# An antibody Fv designed against an HTH domain-containing protein

The target was an HTH domain-containing protein from Perlabentimonas gracilis.

Target sequence: MILKVKDQLETLHQQIENASTGTPAQLAQRLGVTARTVRNYISQLVKLGAPVEYSRSSQTYYYKHPVALRFTFEPLNTSAQETNGGGKSLSVSRIGGGV

Starting Fv, numbered sequentially along each chain: VH: QVQLQQPGTDLVKPGASVKLSCKASGYTFTDYRMHWVKQRPGQGLEWIGNIDPSDDNINQNEKFKNKATLTVDKSSSTAYMHLSSLTSEDSAVYYCAILTPPKDYWGQGTTLTVSS VL: DIVMTQSQKFMSTSVGDRVSVTCKASQNIDSHLAWYQQKPGQSPKALIYSASYRLSGVPDRFTGSGSGTDFTLTISDVQSEDLTEYFCEQNYSTVITFGGGTKLEIK

All structures and binding effects described here were predicted by computation, and none was measured in an experiment.

## 1. VL position 56

The first design swapped S to R at position 56 of VL, in CDR-L2, where the serine had no lasting contact with the target. The modelled interface was essentially unchanged, and the swap was not kept.

VL R56 formed a salt bridge with target D7 but also lay near the positive charge of target K6, which may have offset the attraction. VH T100 exchanged its contact with target G32 for hydrogen bonds to Q8 and the L31 backbone.

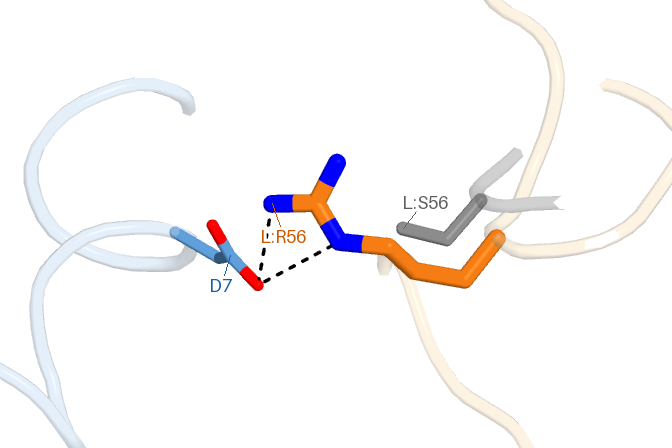
S to R at VL position 56 beside target D7, with the old side chain in gray, the new one in orange and the target in blue. Each close-up shows one of several predicted models, with close polar atoms joined by dashes; the discussion ignores those that don't recur across predictions.

## 2. VH position 102

In CDR-H3, VH P102 rested against target D7. Swapping P to H at position 102 produced no appreciable predicted change, so the proline stayed.

The histidine touched target D7 and T11, hydrogen bonding to the backbone of the former and to T11. However, VH P101 lost its backbone hydrogen bonds to target Q8 and T11, suggesting that one set of polar contacts had merely replaced another.

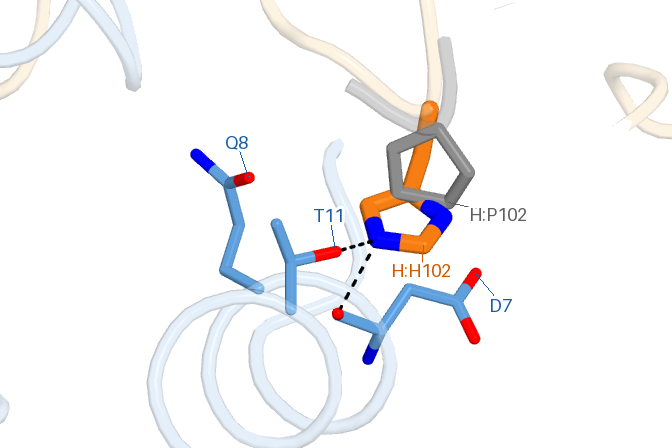
P to H at VH position 102, with target D7, Q8 and T11.

## 3. VH position 101

The adjacent swap was P to D at position 101 of VH. This proline lay against target L31 and hydrogen bonded through its backbone to Q8 and T11. A large predicted loss followed, and the swap was discarded.

The complex could not be modelled reliably. Aspartate probably put a charge against a hydrophobic leucine while removing a ring that constrained CDR-H3.

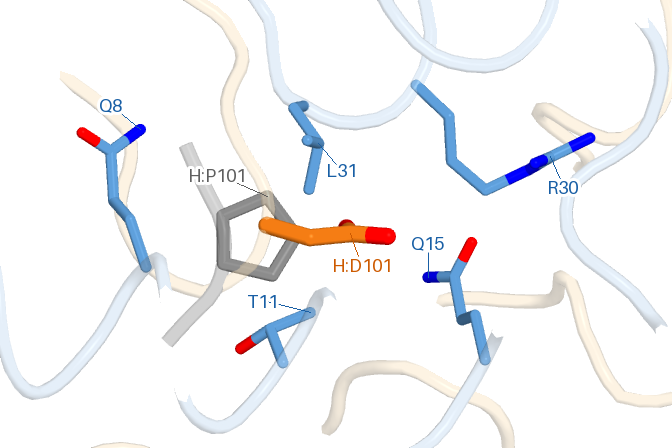
P to D at VH position 101, with target Q8, T11, Q15, R30 and L31.

## 4. VH position 33

This design swapped R to Y at position 33 of VH, in CDR-H1. The arginine lay along target G32 and V33, and its backbone hydrogen bonded to that of G32. The modelled interface deteriorated, and arginine was retained.

No dependable binding arrangement emerged. A rigid ring may have fitted this target loop less well than the long, flexible arginine side chain.

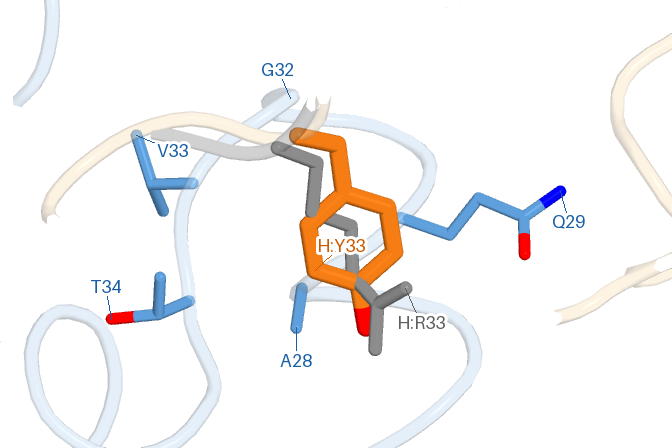
R to Y at VH position 33, with target A28, Q29, G32, V33 and T34.

## 5. VL position 96

VL I96, in CDR-L3, only grazed target Q29. The swap of I to P at position 96 gave a predicted loss and was dropped.

The placement of the Fv became uncertain. So marginal a contact hardly explained this, and proline may instead have distorted the loop that carried VL N91, Y92 and T94 to the target.

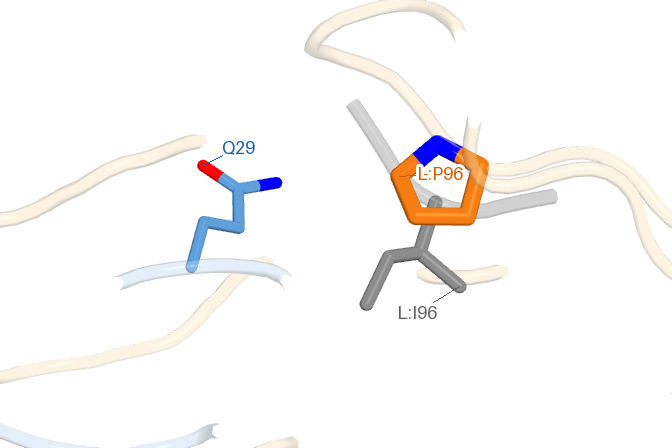
I to P at VL position 96, with target Q29.

## 6. VH position 33 and VL positions 32 and 95

This design combined R to N at position 33 of VH with H to N at position 32 and V to H at position 95 of VL. VH R33 had lined target G32 and V33, and VL H32 in CDR-L1 had touched and hydrogen bonded to target S20 and R30. VL V95 had no persistent contact. The modelled interface deteriorated sharply, and none of the swaps was kept.

There was no trustworthy model of the complex. Shortening two contacting side chains was a plausible cause, but the individual effects could not be separated.

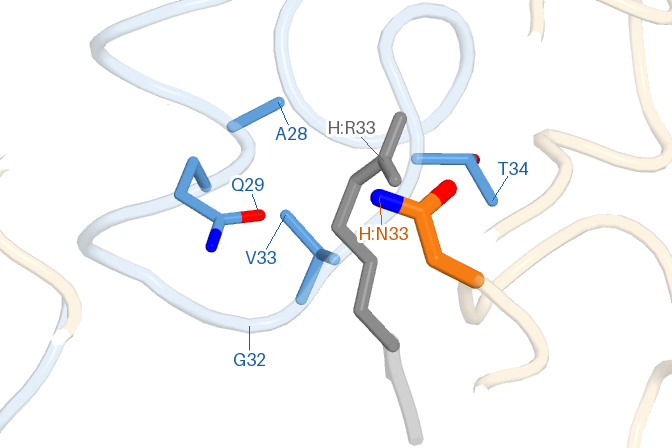
R to N at VH position 33, with target A28, Q29, G32, V33 and T34.

## 7. VL position 91

In CDR-L3, VL N91 sat against target R30 and hydrogen bonded to it through its own backbone. With N to R at position 91, the modelled interface improved, and this became the best design so far.

VL R91 kept both interactions and added a hydrogen bond to the backbone of target R30, while VL I96 settled against Q29. Although two arginines might be expected to repel, the longer side chain probably reached a carbonyl exposed near the end of the target helix, a favorable site for a positive donor.

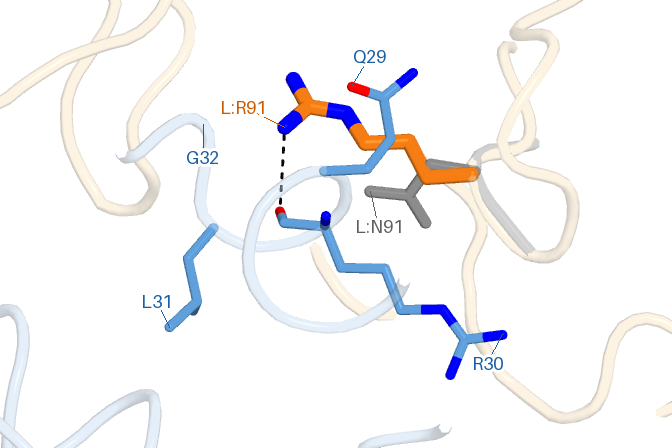
N to R at VL position 91, with target Q29, R30, L31 and G32.

## 8. VH position 59

The next swap was N to Y at position 59 of VH, in CDR-H2, where asparagine touched and hydrogen bonded to target Q29. The result was a predicted gain, and tyrosine was carried forward.

VH Y59 lay against target Q29 without the hydrogen bond, and VL I96 lost its contact there. However, VH R33 now hydrogen bonded to Q29, VL R91 to the Q29 backbone, and the VH D31 backbone gained a bond to target T34. The benefit may have come from this rearrangement as much as from the ring itself.

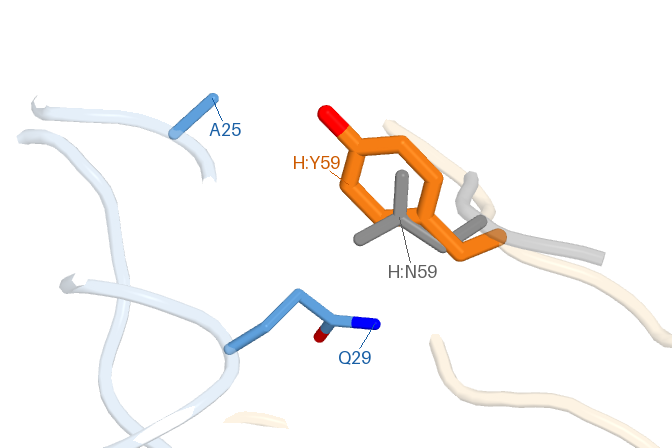
N to Y at VH position 59, with target A25 and Q29.

## 9. VH position 27

VH Y27, in CDR-H1, made only glancing contact with target K4. After the swap of Y to R at position 27, the modelled interface deteriorated relative to the best design so far, and tyrosine stayed.

The arginine found no stable partner. VH P53 and S54 gained contact with target T34, but VH T30 and D31 lost backbone hydrogen bonds to it, and VH P101 left target L31. The tyrosine had probably supported the shape of CDR-H1, and a positive charge near target K4 may also have been unfavorable.

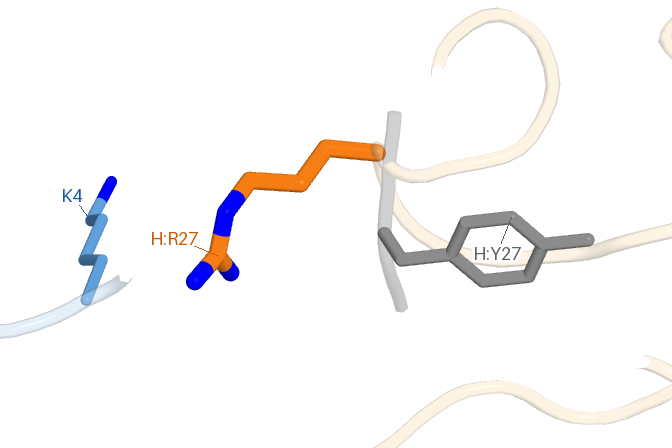
Y to R at VH position 27, with target K4.

## 10. VH position 54

This design swapped S to E at position 54 of VH, a CDR-H2 serine that just brushed target T34 and R36. A predicted gain made it the best design so far.

The glutamate lay against both residues, and VH P53 also met target T34. Greater reach was the likely advantage. The negative charge may have suited target R36, although no salt bridge between them appeared.

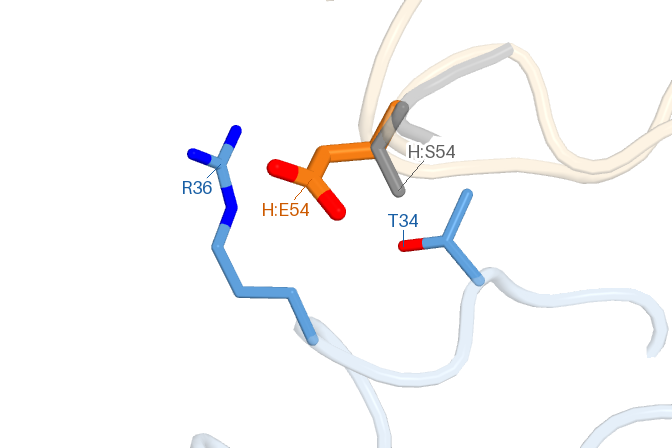
S to E at VH position 54, with target T34 and R36.

## 11. VH positions 33 and 103 and VL position 91

Here R to N at position 33 and K to F at position 103 of VH accompanied R to N at position 91 of VL. VH R33 had engaged target Q29, G32 and V33, VH K103 in CDR-H3 had formed a salt bridge with D7, and VL R91 had bonded to Q29 and R30. The predicted loss was large, and the design was set aside.

The Fv could not be placed with any certainty. Undoing the swap from design 7 probably contributed, but the roles of the two VH swaps were unresolved.

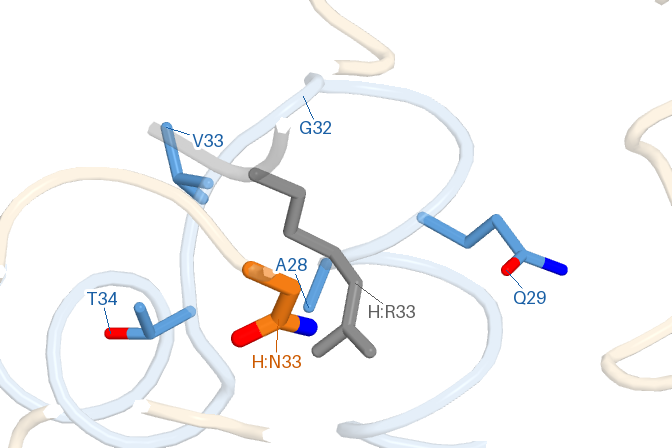
R to N at VH position 33, with target A28, Q29, G32, V33 and T34.

## 12. VL position 56

S to R at position 56 of VL was tried again, now on design 10, where the serine still lacked a lasting contact. The modelled interface held about level, and the swap was not adopted.

VL R56 again paired with target D7, and VH R33 came to rest against Q29. Because VH K103 already formed a salt bridge with D7, a second positive partner may have added little.

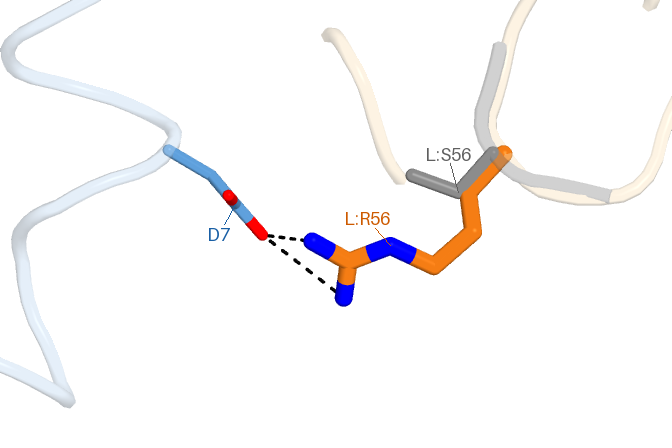
S to R at VL position 56, with target D7.

## 13. VH position 103 and VL positions 55 and 56

This design joined K to S at position 103 of VH with L to A at position 55 and S to R at position 56 of VL. The lysine had paired with target D7, whereas neither CDR-L2 residue had a regular contact. The modelled interface improved, and all three swaps entered the best design so far.

VH S103 and VL A55 stayed clear of the target, VL R56 took over the salt bridge to D7, and VH R33 lay against target Q29. The arginine alone had been neutral, so the gain apparently required one or both accompanying swaps. They may have relieved crowding or competition between positive charges around D7.

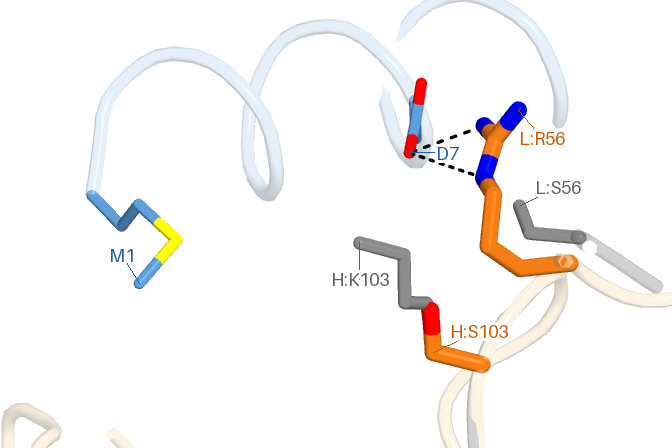
K to S at VH position 103 and S to R at VL position 56, with target M1 and D7.

## 14. VH positions 32 and 33 and VL position 92

The swaps were Y to D at position 32 and R to Y at position 33 of VH, plus Y to H at position 92 of VL. VH Y32 had touched target K4 and V33, VH R33 had spanned Q29, G32 and V33, and the VL Y92 backbone had bonded to R30. The modelled interface deteriorated markedly, and the swaps were rejected.

No credible complex was obtained. Tyrosine at VH position 33 had already caused a predicted loss alone, and replacing an aromatic ring with a charge beside target V33 may have compounded it.

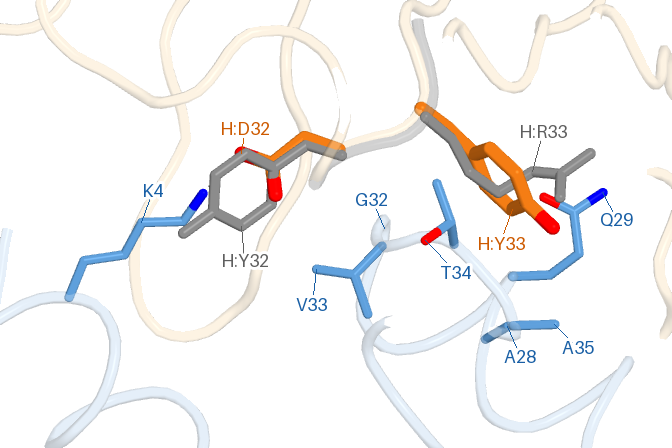
R to Y at VH position 33 and Y to D at VH position 32, with target K4, A28, Q29 and G32 through A35.

## 15. VH position 52 and VL positions 32 and 91

D to F at position 52 of VH was combined with H to Q at position 32 and R to V at position 91 of VL. VH D52, in CDR-H2, had touched target T34 and bonded to the A35 backbone. VL H32 had engaged target S20 and R30, and VL R91 had bonded to the Q29 and R30 backbone. This brought a large predicted loss, and nothing was carried forward.

VH F52 lay against target V33 and T34, VL Q32 bonded to Q15, S20 and R30, and VL V91 still touched R30. VL Y49 and S50 gained hydrogen bonds to target Q14 and Q15. However, the side chains at VH 52 and VL 91 no longer bonded to the target backbone, and VH T30 and D31 lost their bonds to T34. These losses probably outweighed the new contacts, although no single swap could be blamed.

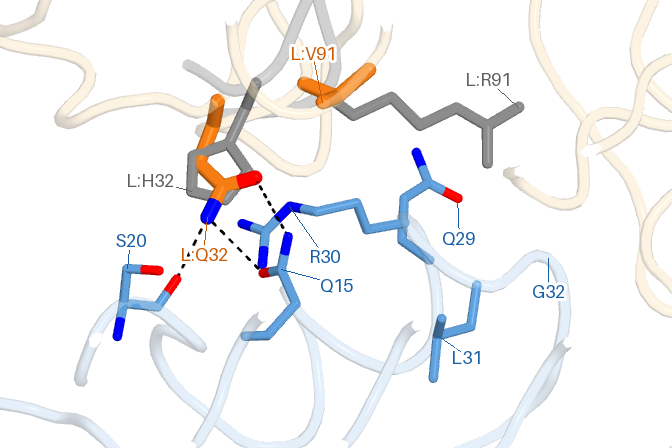
H to Q at VL position 32 and R to V at VL position 91, with target Q15, S20 and Q29 through G32.

## 16. VH position 59 and VL positions 53 and 94

This design swapped Y to D at position 59 of VH, along with Y to H at position 53 and T to L at position 94 of VL. VH Y59 had rested on target Q29 and VL Y53 on Q14, while VL T94 had touched Q26 and Q29 and bonded to the latter through its backbone. Neither a clear predicted gain nor a loss resulted, so the best design so far stood.

VH D59 hydrogen bonded to target Q29, and VL L94 kept the threonine's contacts while reaching A25. VL H53 scarcely met target Q14, and VH R33 lay less closely against Q29. Gains and losses may have cancelled, and a ring at VH position 59 was evidently dispensable in this combination.

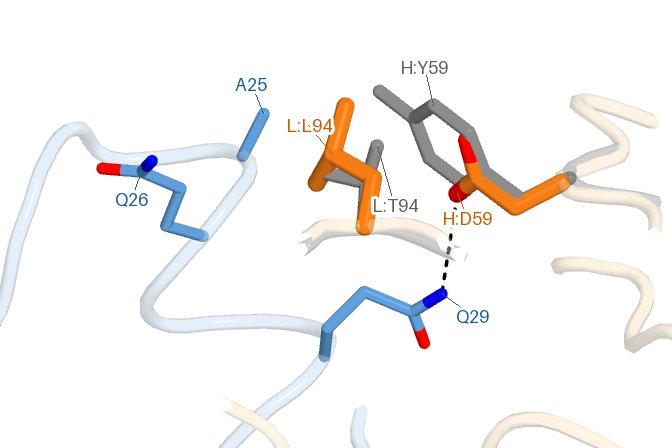
T to L at VL position 94 and Y to D at VH position 59, with target A25, Q26 and Q29.

## The final design

Design 13 was the best overall, with a confidently modelled interface and a large predicted gain over the start. In VH it carried S to E at position 54, N to Y at position 59 and K to S at position 103. In VL it carried L to A at position 55, S to R at position 56 and N to R at position 91.

Final Fv: VH: QVQLQQPGTDLVKPGASVKLSCKASGYTFTDYRMHWVKQRPGQGLEWIGNIDPEDDNIYQNEKFKNKATLTVDKSSSTAYMHLSSLTSEDSAVYYCAILTPPSDYWGQGTTLTVSS VL: DIVMTQSQKFMSTSVGDRVSVTCKASQNIDSHLAWYQQKPGQSPKALIYSASYRARGVPDRFTGSGSGTDFTLTISDVQSEDLTEYFCEQRYSTVITFGGGTKLEIK

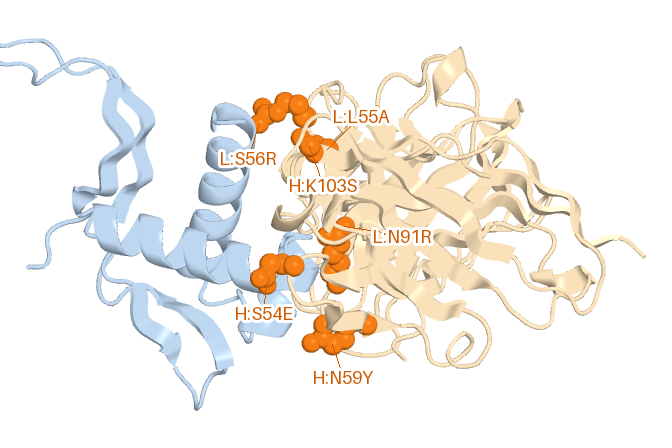
The final complex, with the target in pale blue, the Fv in pale orange and the side chains that differ from the start as orange spheres.

## What the predictions favored

The predictions favored a binder that gripped target Q29 through T34, often by backbone hydrogen bonds. Long, flexible donors suited this stretch, with arginine at VL 91 reaching the Q29 and R30 backbone and arginine at VH 33 lying along Q29, G32 and V33. VL H32 and the backbones of VL Y92 and T94 added hydrogen bonds to R30 and Q29. Tyrosine at VH 59 was preferred to asparagine, although aspartate was tolerated alongside other swaps.

Around target T34 and R36, the favored arrangement kept the backbone bonds of VH T30 and D31, retained VH D52 and placed the longer, acidic glutamate at VH 54. Target L31 was better served by proline than by aspartate at VH 101. Target D7 appeared to need only one positive partner, best supplied by VL R56 with small residues at VH 103 and VL 55.

The predictions disfavored arginine at VH 27 and proline at VL 96, probably because both disturbed loop shape, and every design that replaced VH R33 gave a predicted loss. Extra polar contacts offered little when they duplicated an existing interaction or came at the expense of the backbone bonds at the center of the site.